# Designing a minibinder against a dinitrogenase cofactor biosynthesis domain

The target is a dinitrogenase iron-molybdenum cofactor biosynthesis domain-containing protein, possibly just one domain of it.

Target sequence: MKIAIASDDGKNISQHFGRAPYYIVYTIDNDKVTAREVRDKVGHHTFLNEHGNEPHSCHGGHGADAASQNKHKSMLSAAGDCQVIVAGHMGGGAYRSMVDKDIEPVLTDIKDPDEVVKAMIEGRLENLMDRLH

Starting binder sequence: QNFFAQAAAMGRDFMLDMLLRQYRRLLRKAAEIGDEDPERRRRLERRARRYRRQIRRYLRRAQ

Predicted starting complex, target first:
């Protein structure tokens, strides 16, 4: 099982899933952490900077709704092998996109990724739905 | 009273829909494990019960 944690600094859980530039990814086998890595994550700021370097297919601006769906696909792509995504806060669109892809989104007030993973393994991690915006 | 029937009668609500999908997902995963790993099944069932409590709390507030 893999858990992706959105992070602004590669160390702590981000309060803004959409803007976070990293995932901290834990691999768990037999209820033990066997790997921990940091991955680059596509964030909202990345979409603002793509226009100058995008391939010619950027002309597909006809799909503004498709651009929103592609944004969520891009944000989730680096965690496509993960079963759980954790953040401090998250938008409803991102949350629904995760659930639609059979990924469990979890919203938490825990700051330490190691504690989140421990709570998940022990089956005591709360999903704080009031952090959905 | 059937828990799922009561939740469905509240109509389509984003928060309730998301909670129900997570609850059902965890129950399905626990059932797939069966007796092969009873401790993992119990941890999944514990997580599912947390979602069930949230759903019940949510339904009481919507009354």
């Amino acid at each position: 099982m893999k858990i992706a944690i959105a992070s602004d600094d590669g160390k702590n859980i981000s309060q803004h899933f959409g803007r976070a530039p990293y995932y901290i990814v834990y691999t768990i086998d037999n209820d033990k952490v066997t790997a921990r890595e940091v991955r680059d994550k596509v964030g909202h700021h990345t979409f603002l900077n793509e226009h100058g370097n995008e391939p010619h297919s950027c002309h597909g601006g006809h799909g503004a709704d498709a651009a929103s769906q592609n944004k969520h696909k891009s944000m989730l792509s680096a965690a496509g092998d993960c079963q759980v995504i954790v953040a401090g806060h998250m938008g409803g669109g991102a949350y629904r996109s995760m659930v639609d892809k059979d990924i469990e989104p979890v919203l938490t007030d825990i700051k330490d990724p190691d504690e989140v993973v421990k709570a998940m393994i022990e089956g005591r991690l709360e999903n704080l739905m009031d952090r959905l915006h | 009273q059937n828990f799922f029937a009561q939740a469905a009668a509240m109509g389509r609500d984003f928060m309730l829909d998301m909670l129900l999908r997570q609850y059902r997902r965890l129950l399905r995963k626990a059932a797939e494990i069966g007796d092969e790993d009873p401790e993992r099944r119990r941890r999944l069932e514990r997580r599912a019960r947390r979602y069930r409590r949230q759903i019940r709390r949510y339904l009481r507030r919507a009354q």

All the structures and binding outcomes here come from computation, and none has been measured.

## The flanks of the interface

What does p.Met15Ile + p.Arg47Met do to the starting binder? The modelled interaction gets much weaker, with no reliable placement on the target. Originally, Met15 in binder helix 2 rests on target Met129, while Arg47 in helix 3 forms a salt bridge with target Glu104 and lies against Met120 and Gly123. Methionine cannot supply that charge, and branched isoleucine has less reach than methionine, so either substitution could be responsible.

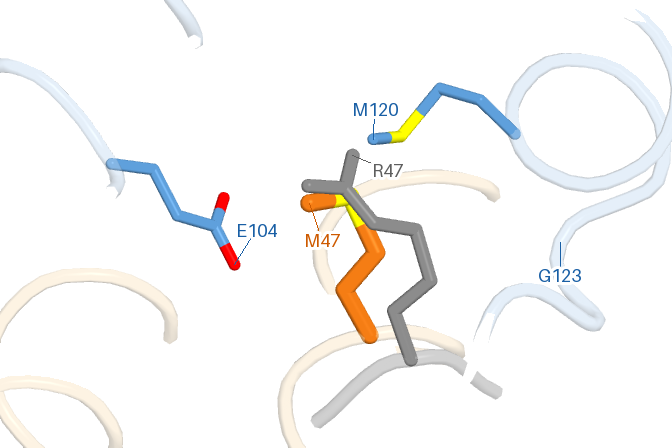
Binder p.Arg47Met near target Glu104, Met120 and Gly123, with the old side chain gray, the new one orange and target residues blue. Throughout, dashed lines are the polar contacts of just the one model drawn; only those that persist from model to model count as bonds in the text.

How does the starting binder fare with p.Met15Arg + p.Arg43Glu? It falls far behind in the prediction, and its pose is uncertain. Binder Arg43, in helix 3, normally pairs with target Asp31, hydrogen-bonds to the Ile121 backbone and touches Glu122. Glutamate would face two acids there, while arginine at 15 would bring a charge to the nonpolar contact with target Met129. Both are plausible costs.

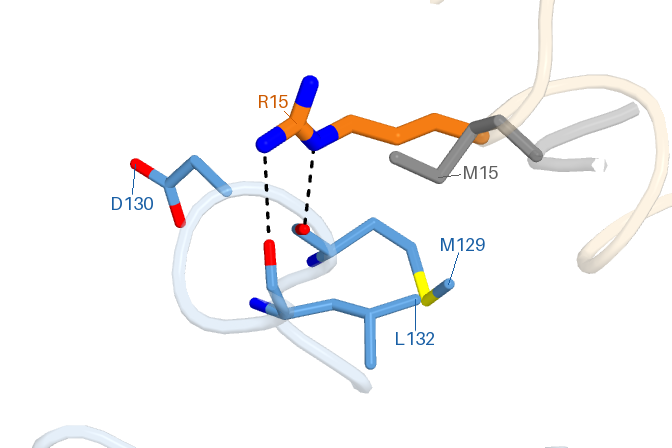
Binder p.Met15Arg beside target Met129, Asp130 and Leu132.

What about p.Phe14Tyr + p.Arg21Trp, both in helix 2? This is a far poorer predicted binder, without a dependable pose. In the starting design, Phe14 lies on target Gly92, Arg96 and Leu132, and binder Arg21 touches target Val99 while pairing with Asp100. Tyrosine adds a polar hydroxyl, and tryptophan replaces a charge with a bulky ring. Their effects cannot be separated.

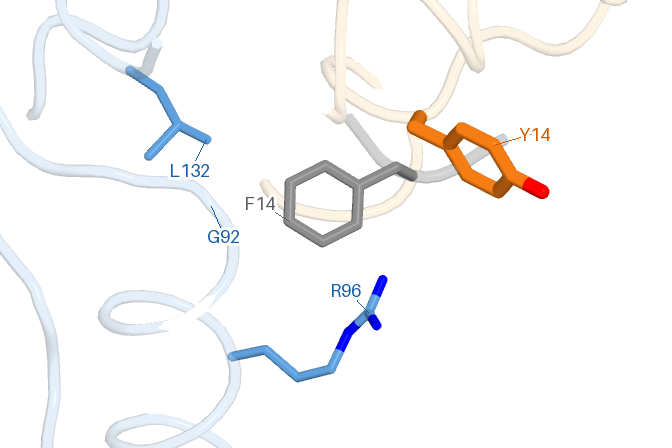
Binder p.Phe14Tyr with target Gly92, Arg96 and Leu132.

And p.Arg21Lys on its own? It is expected to hurt, and the binder again has no convincing placement. Lysine keeps the positive charge, so charge alone seems insufficient. Arginine's longer reach and broad guanidinium group may be what lets it both cover target Val99 and meet Asp100.

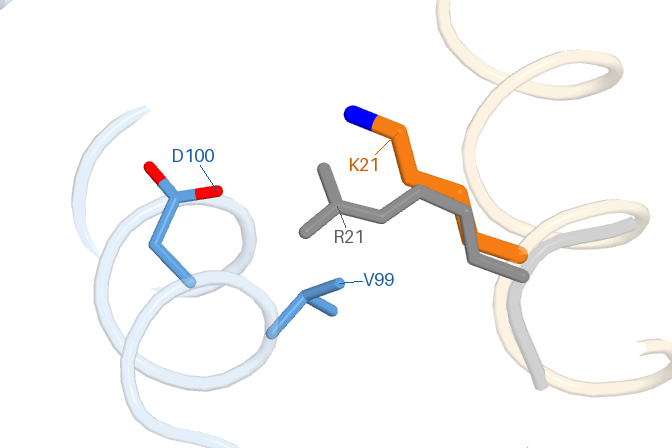
Binder p.Arg21Lys next to target Val99 and Asp100.

## Around target Glu104

Further along helix 2, what follows from p.Leu26Met? The design comes out behind in the prediction, so the starting sequence remains the best design so far. Both side chains only graze target Glu104. Elsewhere, binder Arg50 stops packing against target Glu126, but these contacts offer no clear explanation.

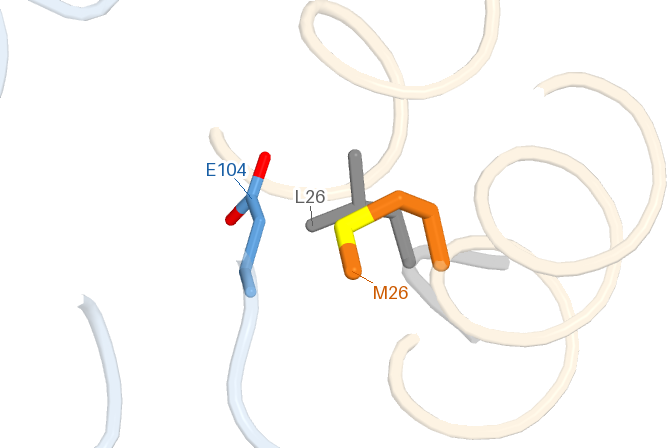
Binder p.Leu26Met near target Glu104.

How does p.Arg25Met + p.Arg46Lys compare? The modelled interaction gets stronger, and both substitutions are carried forward. In helix 2, binder Arg25 had salt bridges with target Asp102 and Glu104 and a hydrogen bond to the Asp102 backbone. Methionine instead nestles against Val99, Asp102, Ile103 and Glu104. In helix 3, binder Lys46 keeps the hydrogen bond to the target's Glu122 backbone and adds contact with Gly123.

Binder Gln22 also shifts from target Glu104 to hydrogen-bond with Tyr95 and the Pro105 backbone, while binder Arg50 again loses its packing on Glu126. Nonpolar packing may be worth more here than exposed salt bridges, although neither substitution can be credited alone.

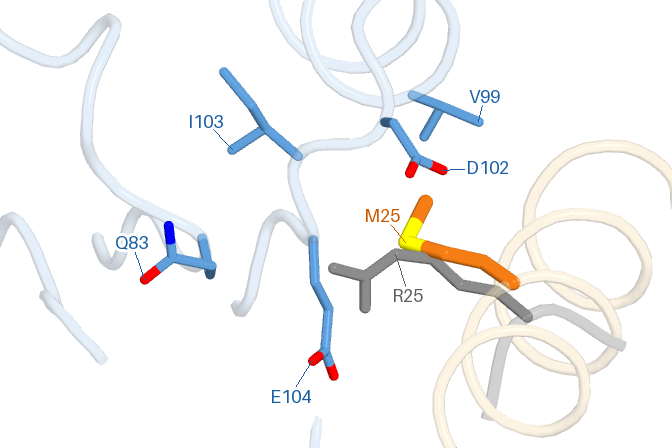
Binder p.Arg25Met among target Val99, Asp102, Ile103 and Glu104.

With those two in place, what is the effect of p.Gln22Tyr? The design is expected to be a much weaker binder, and no trustworthy pose emerges. Binder Gln22, in helix 2, fits among target Tyr95, Val99 and Pro105. A long, rigid tyrosine is probably too large for that space.

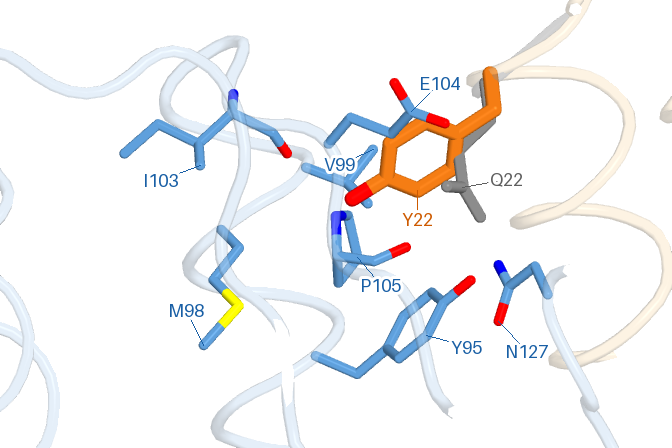
Binder p.Gln22Tyr, laid onto the earlier design's pose, with target Tyr95, Val99, Glu104 and Pro105.

Over on helix 3, what happens with p.Tyr51Leu? The modelled interaction weakens sharply. Binder Tyr51 hydrogen-bonds to target Glu104 and Asn127 and also leans on Asn127, whereas leucine makes no lasting contact with the target. This position appears to need tyrosine's length and polar tip.

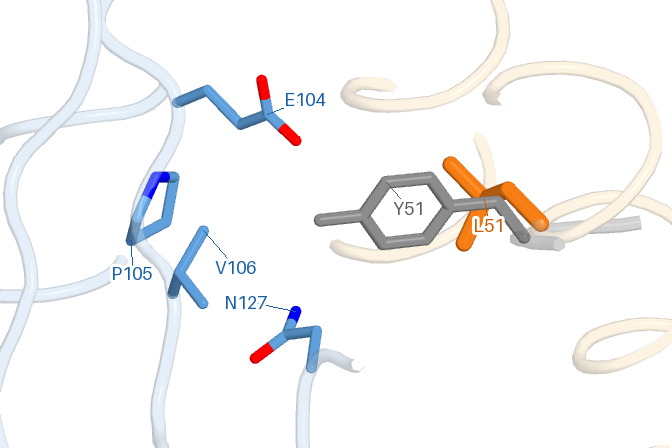
Binder p.Tyr51Leu facing target Glu104, Pro105, Val106 and Asn127.

## The target's Tyr95 helix and Asp31 loop

Where does p.Phe14Tyr + p.Arg43Met land against the best design so far? It is a poorer predicted binder. Binder Tyr14 gains a hydrogen bond to the target's Gly92 backbone and still touches Leu132, but lacks phenylalanine's packing on Gly92 and Arg96. Binder Met43 exchanges the salt bridge with target Asp31 for contact with Met1, and binder Met25 slips off target Val99. The new hydrogen bond apparently does not make up for these combined losses.

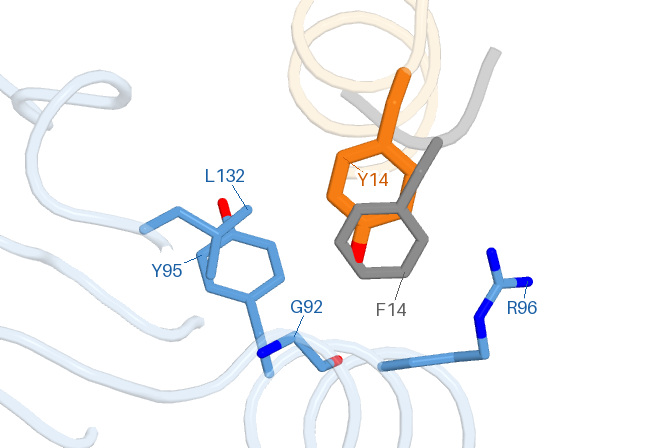
Binder p.Phe14Tyr alongside target Gly92, Tyr95, Arg96 and Leu132.

What does the model make of p.Gln22His + p.Leu26Ile? The pair is expected to hurt badly. Binder His22 hydrogen-bonds to target Tyr95 and Glu104 and touches Glu104 and Pro105, but gives up glutamine's packing on Tyr95 and Val99 and its bond to the Pro105 backbone. Binder Ile26 sits more fully on Glu104. Meanwhile, binder Met18 and Arg21 lose target Val99, and binder Arg47 loses Met120. The two substitutions together may disturb how the helices sit.

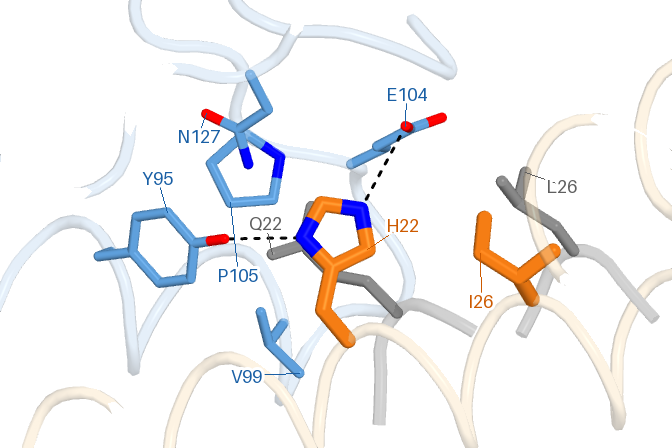
Binder p.Gln22His + p.Leu26Ile with target Tyr95, Val99, Glu104 and Pro105.

What, then, of p.Gln22Leu? It comes out ahead in the prediction and joins the best design so far. Leucine gives up glutamine's hydrogen bonds and its contact with target Pro105, and packs against Tyr95, Val99 and Glu104. Polar groups must shed water to enter an interface, so their hydrogen bonds can bring little net benefit. A medium-sized nonpolar side chain likely suits this spot better.

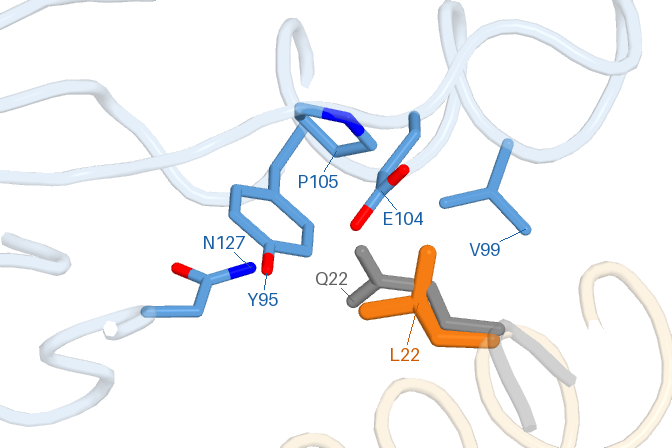
Binder p.Gln22Leu among target Tyr95, Val99, Glu104 and Pro105.

How does p.Leu26Ser + p.Arg43His affect that design? Predicted binding is about the same, and neither substitution is kept. Binder Ser26 loses leucine's contact with target Glu104. Binder His43 replaces the salt bridge to target Asp31 with a hydrogen bond and touches Ile121, while binder Glu39 now lies near the like-charged Asp31. Unless gains and losses are cancelling, neither the Leu26 contact nor the Arg43 salt bridge is essential.

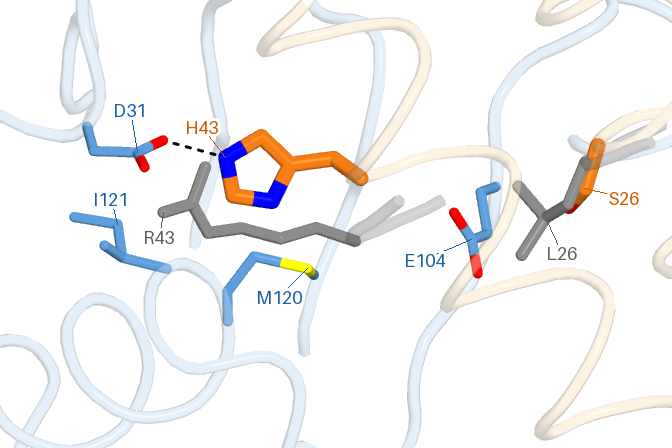
Binder p.Arg43His + p.Leu26Ser with target Asp31, Glu104, Met120 and Ile121.

## Along binder helix 2 and the following loop

What comes of p.Lys29Arg + p.Glu39Asn? The design is expected to be a stronger binder, and both substitutions stay. Binder Lys29, in helix 2, hydrogen-bonded to the backbone of target Asp102. Arginine keeps that bond, adds another to the Gln83 backbone and rests against Gln83. In helix 3, binder Glu39 had no persistent target contact, and asparagine only brushes target Asp31. Arginine's extra hydrogen-bond donors and the removal of a negative charge near Asp31 could each contribute.

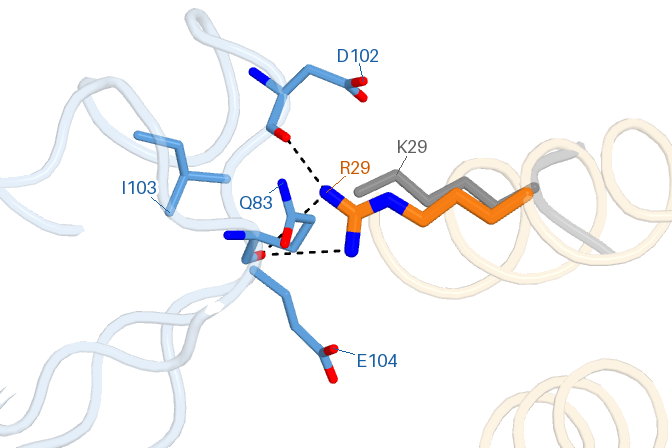
Binder p.Lys29Arg beside target Gln83, Asp102, Ile103 and Glu104.

Next, how does p.Leu19Tyr + p.Arg28Leu perform? It trails far behind in the prediction. Binder Tyr19 lies on target Met129, as leucine did, but Leu28 loses arginine's salt bridge with target Asp102 and has no stable contact in its place. Binder Met15 also leaves target Leu132, and binder Lys46 leaves Glu122 and Gly123. The missing charge pair is a plausible cause, though the larger ring at 19 might also displace the binder.

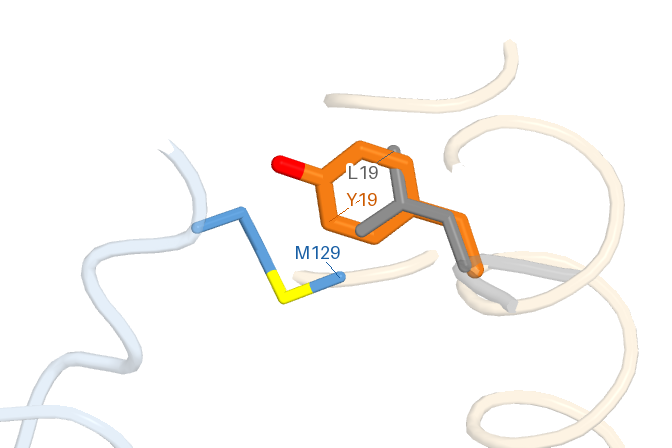
Binder p.Leu19Tyr next to target Met129.

What does p.Asp35Asn do, in the loop between helices 2 and 3? The modelled interaction is essentially unchanged, and Asp35 stays. Neither side chain holds a contact with the target, so the charge here probably matters little. Binder Lys46 loses its hydrogen bond to the target's Glu122 backbone at no evident cost.

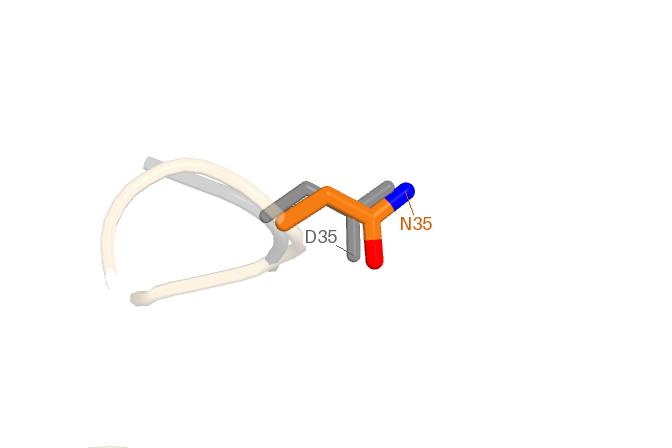
Binder p.Asp35Asn, with no target residue close enough to be drawn.

Back in helix 2, what is the result of p.Leu22Phe? It gives a much poorer predicted binder. In the best design so far, Leu22 touches target Tyr95 and Glu104, whereas phenylalanine reaches Tyr95, Val99, Pro105 and Met129. Its neighbours lose out, however: binder Phe14 comes off target Gly92, Met15 off Leu132, and Met18 off Arg96. The ring may act as a wedge that lifts this part of the helix, consistent with the result for tyrosine at 22.

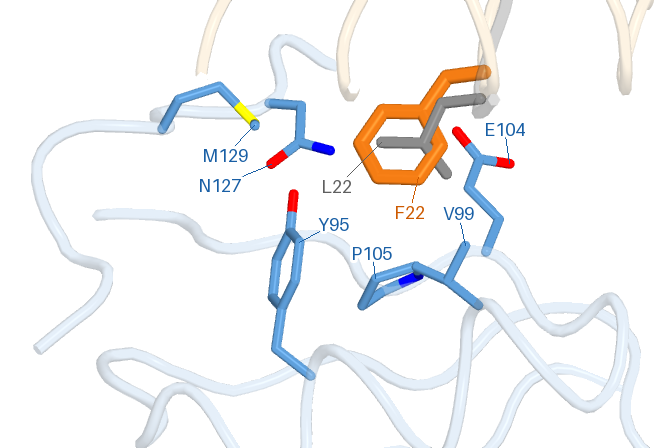
Binder p.Leu22Phe among target Tyr95, Val99, Pro105 and Met129.

And how does p.Asp17Glu, also in helix 2, compare? It comes out about level in the prediction, so Asp17 is retained. Both acids form a salt bridge with target Arg96, whose flexible side chain can presumably accommodate either length.

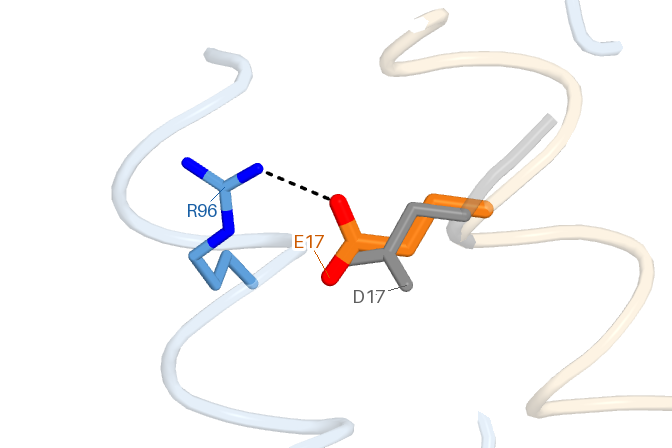
Binder p.Asp17Glu beside target Arg96.

## What this target wants from a binder

The best design overall carries p.Gln22Leu + p.Arg25Met + p.Lys29Arg + p.Glu39Asn + p.Arg46Lys. It is expected to be a much stronger binder than the starting design, and its interface is modelled with confidence.

Final binder sequence: QNFFAQAAAMGRDFMLDMLLRLYRMLLRRAAEIGDEDPNRRRRLEKRARRYRRQIRRYLRRAQ

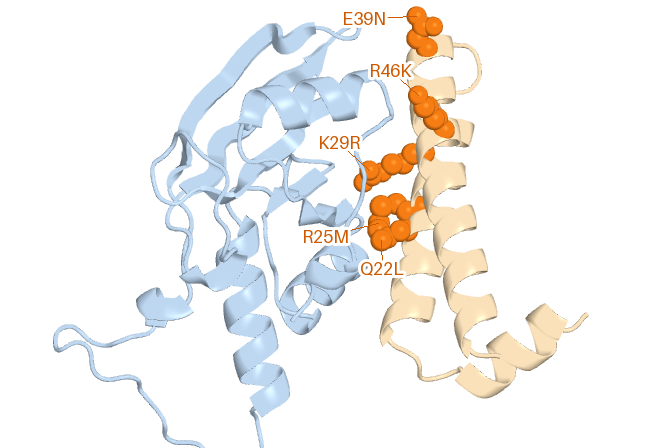
The whole final complex, with the target pale blue, the binder pale orange and side chains that differ from the start shown as orange spheres.

The predictions favor a nonpolar stripe along binder helix 2. Phe14, Met18, Leu22 and Met25 cover the target from Gly92 through Tyr95 and Val99 to Glu104, while Met15 and Leu19 rest on target Met129. Position 22 does best with leucine, and every ring tried there accompanies a large predicted loss.

Around that stripe, they favor complementary charges and hydrogen-bond donors. Binder Arg21 meets target Asp100, where lysine is a poorer substitute. Binder Arg28 pairs with target Asp102, Arg29 reaches the Gln83 and Asp102 backbones, and either acid at binder position 17 serves target Arg96. On helix 3, the clearest preference is for Tyr51, bridging target Glu104 and Asn127. Binder Arg47 and Arg50 pair with target Glu104 and Glu126, and position 43 appears to accept arginine or histidine opposite Asp31.

The predictions argue against crowding position 22 or replacing Tyr51 with a shorter, nonpolar residue. More tentatively, since the evidence comes from paired substitutions, they argue against tyrosine at 14, removing the positive charge at 28 or 47, and placing acids opposite target Asp31.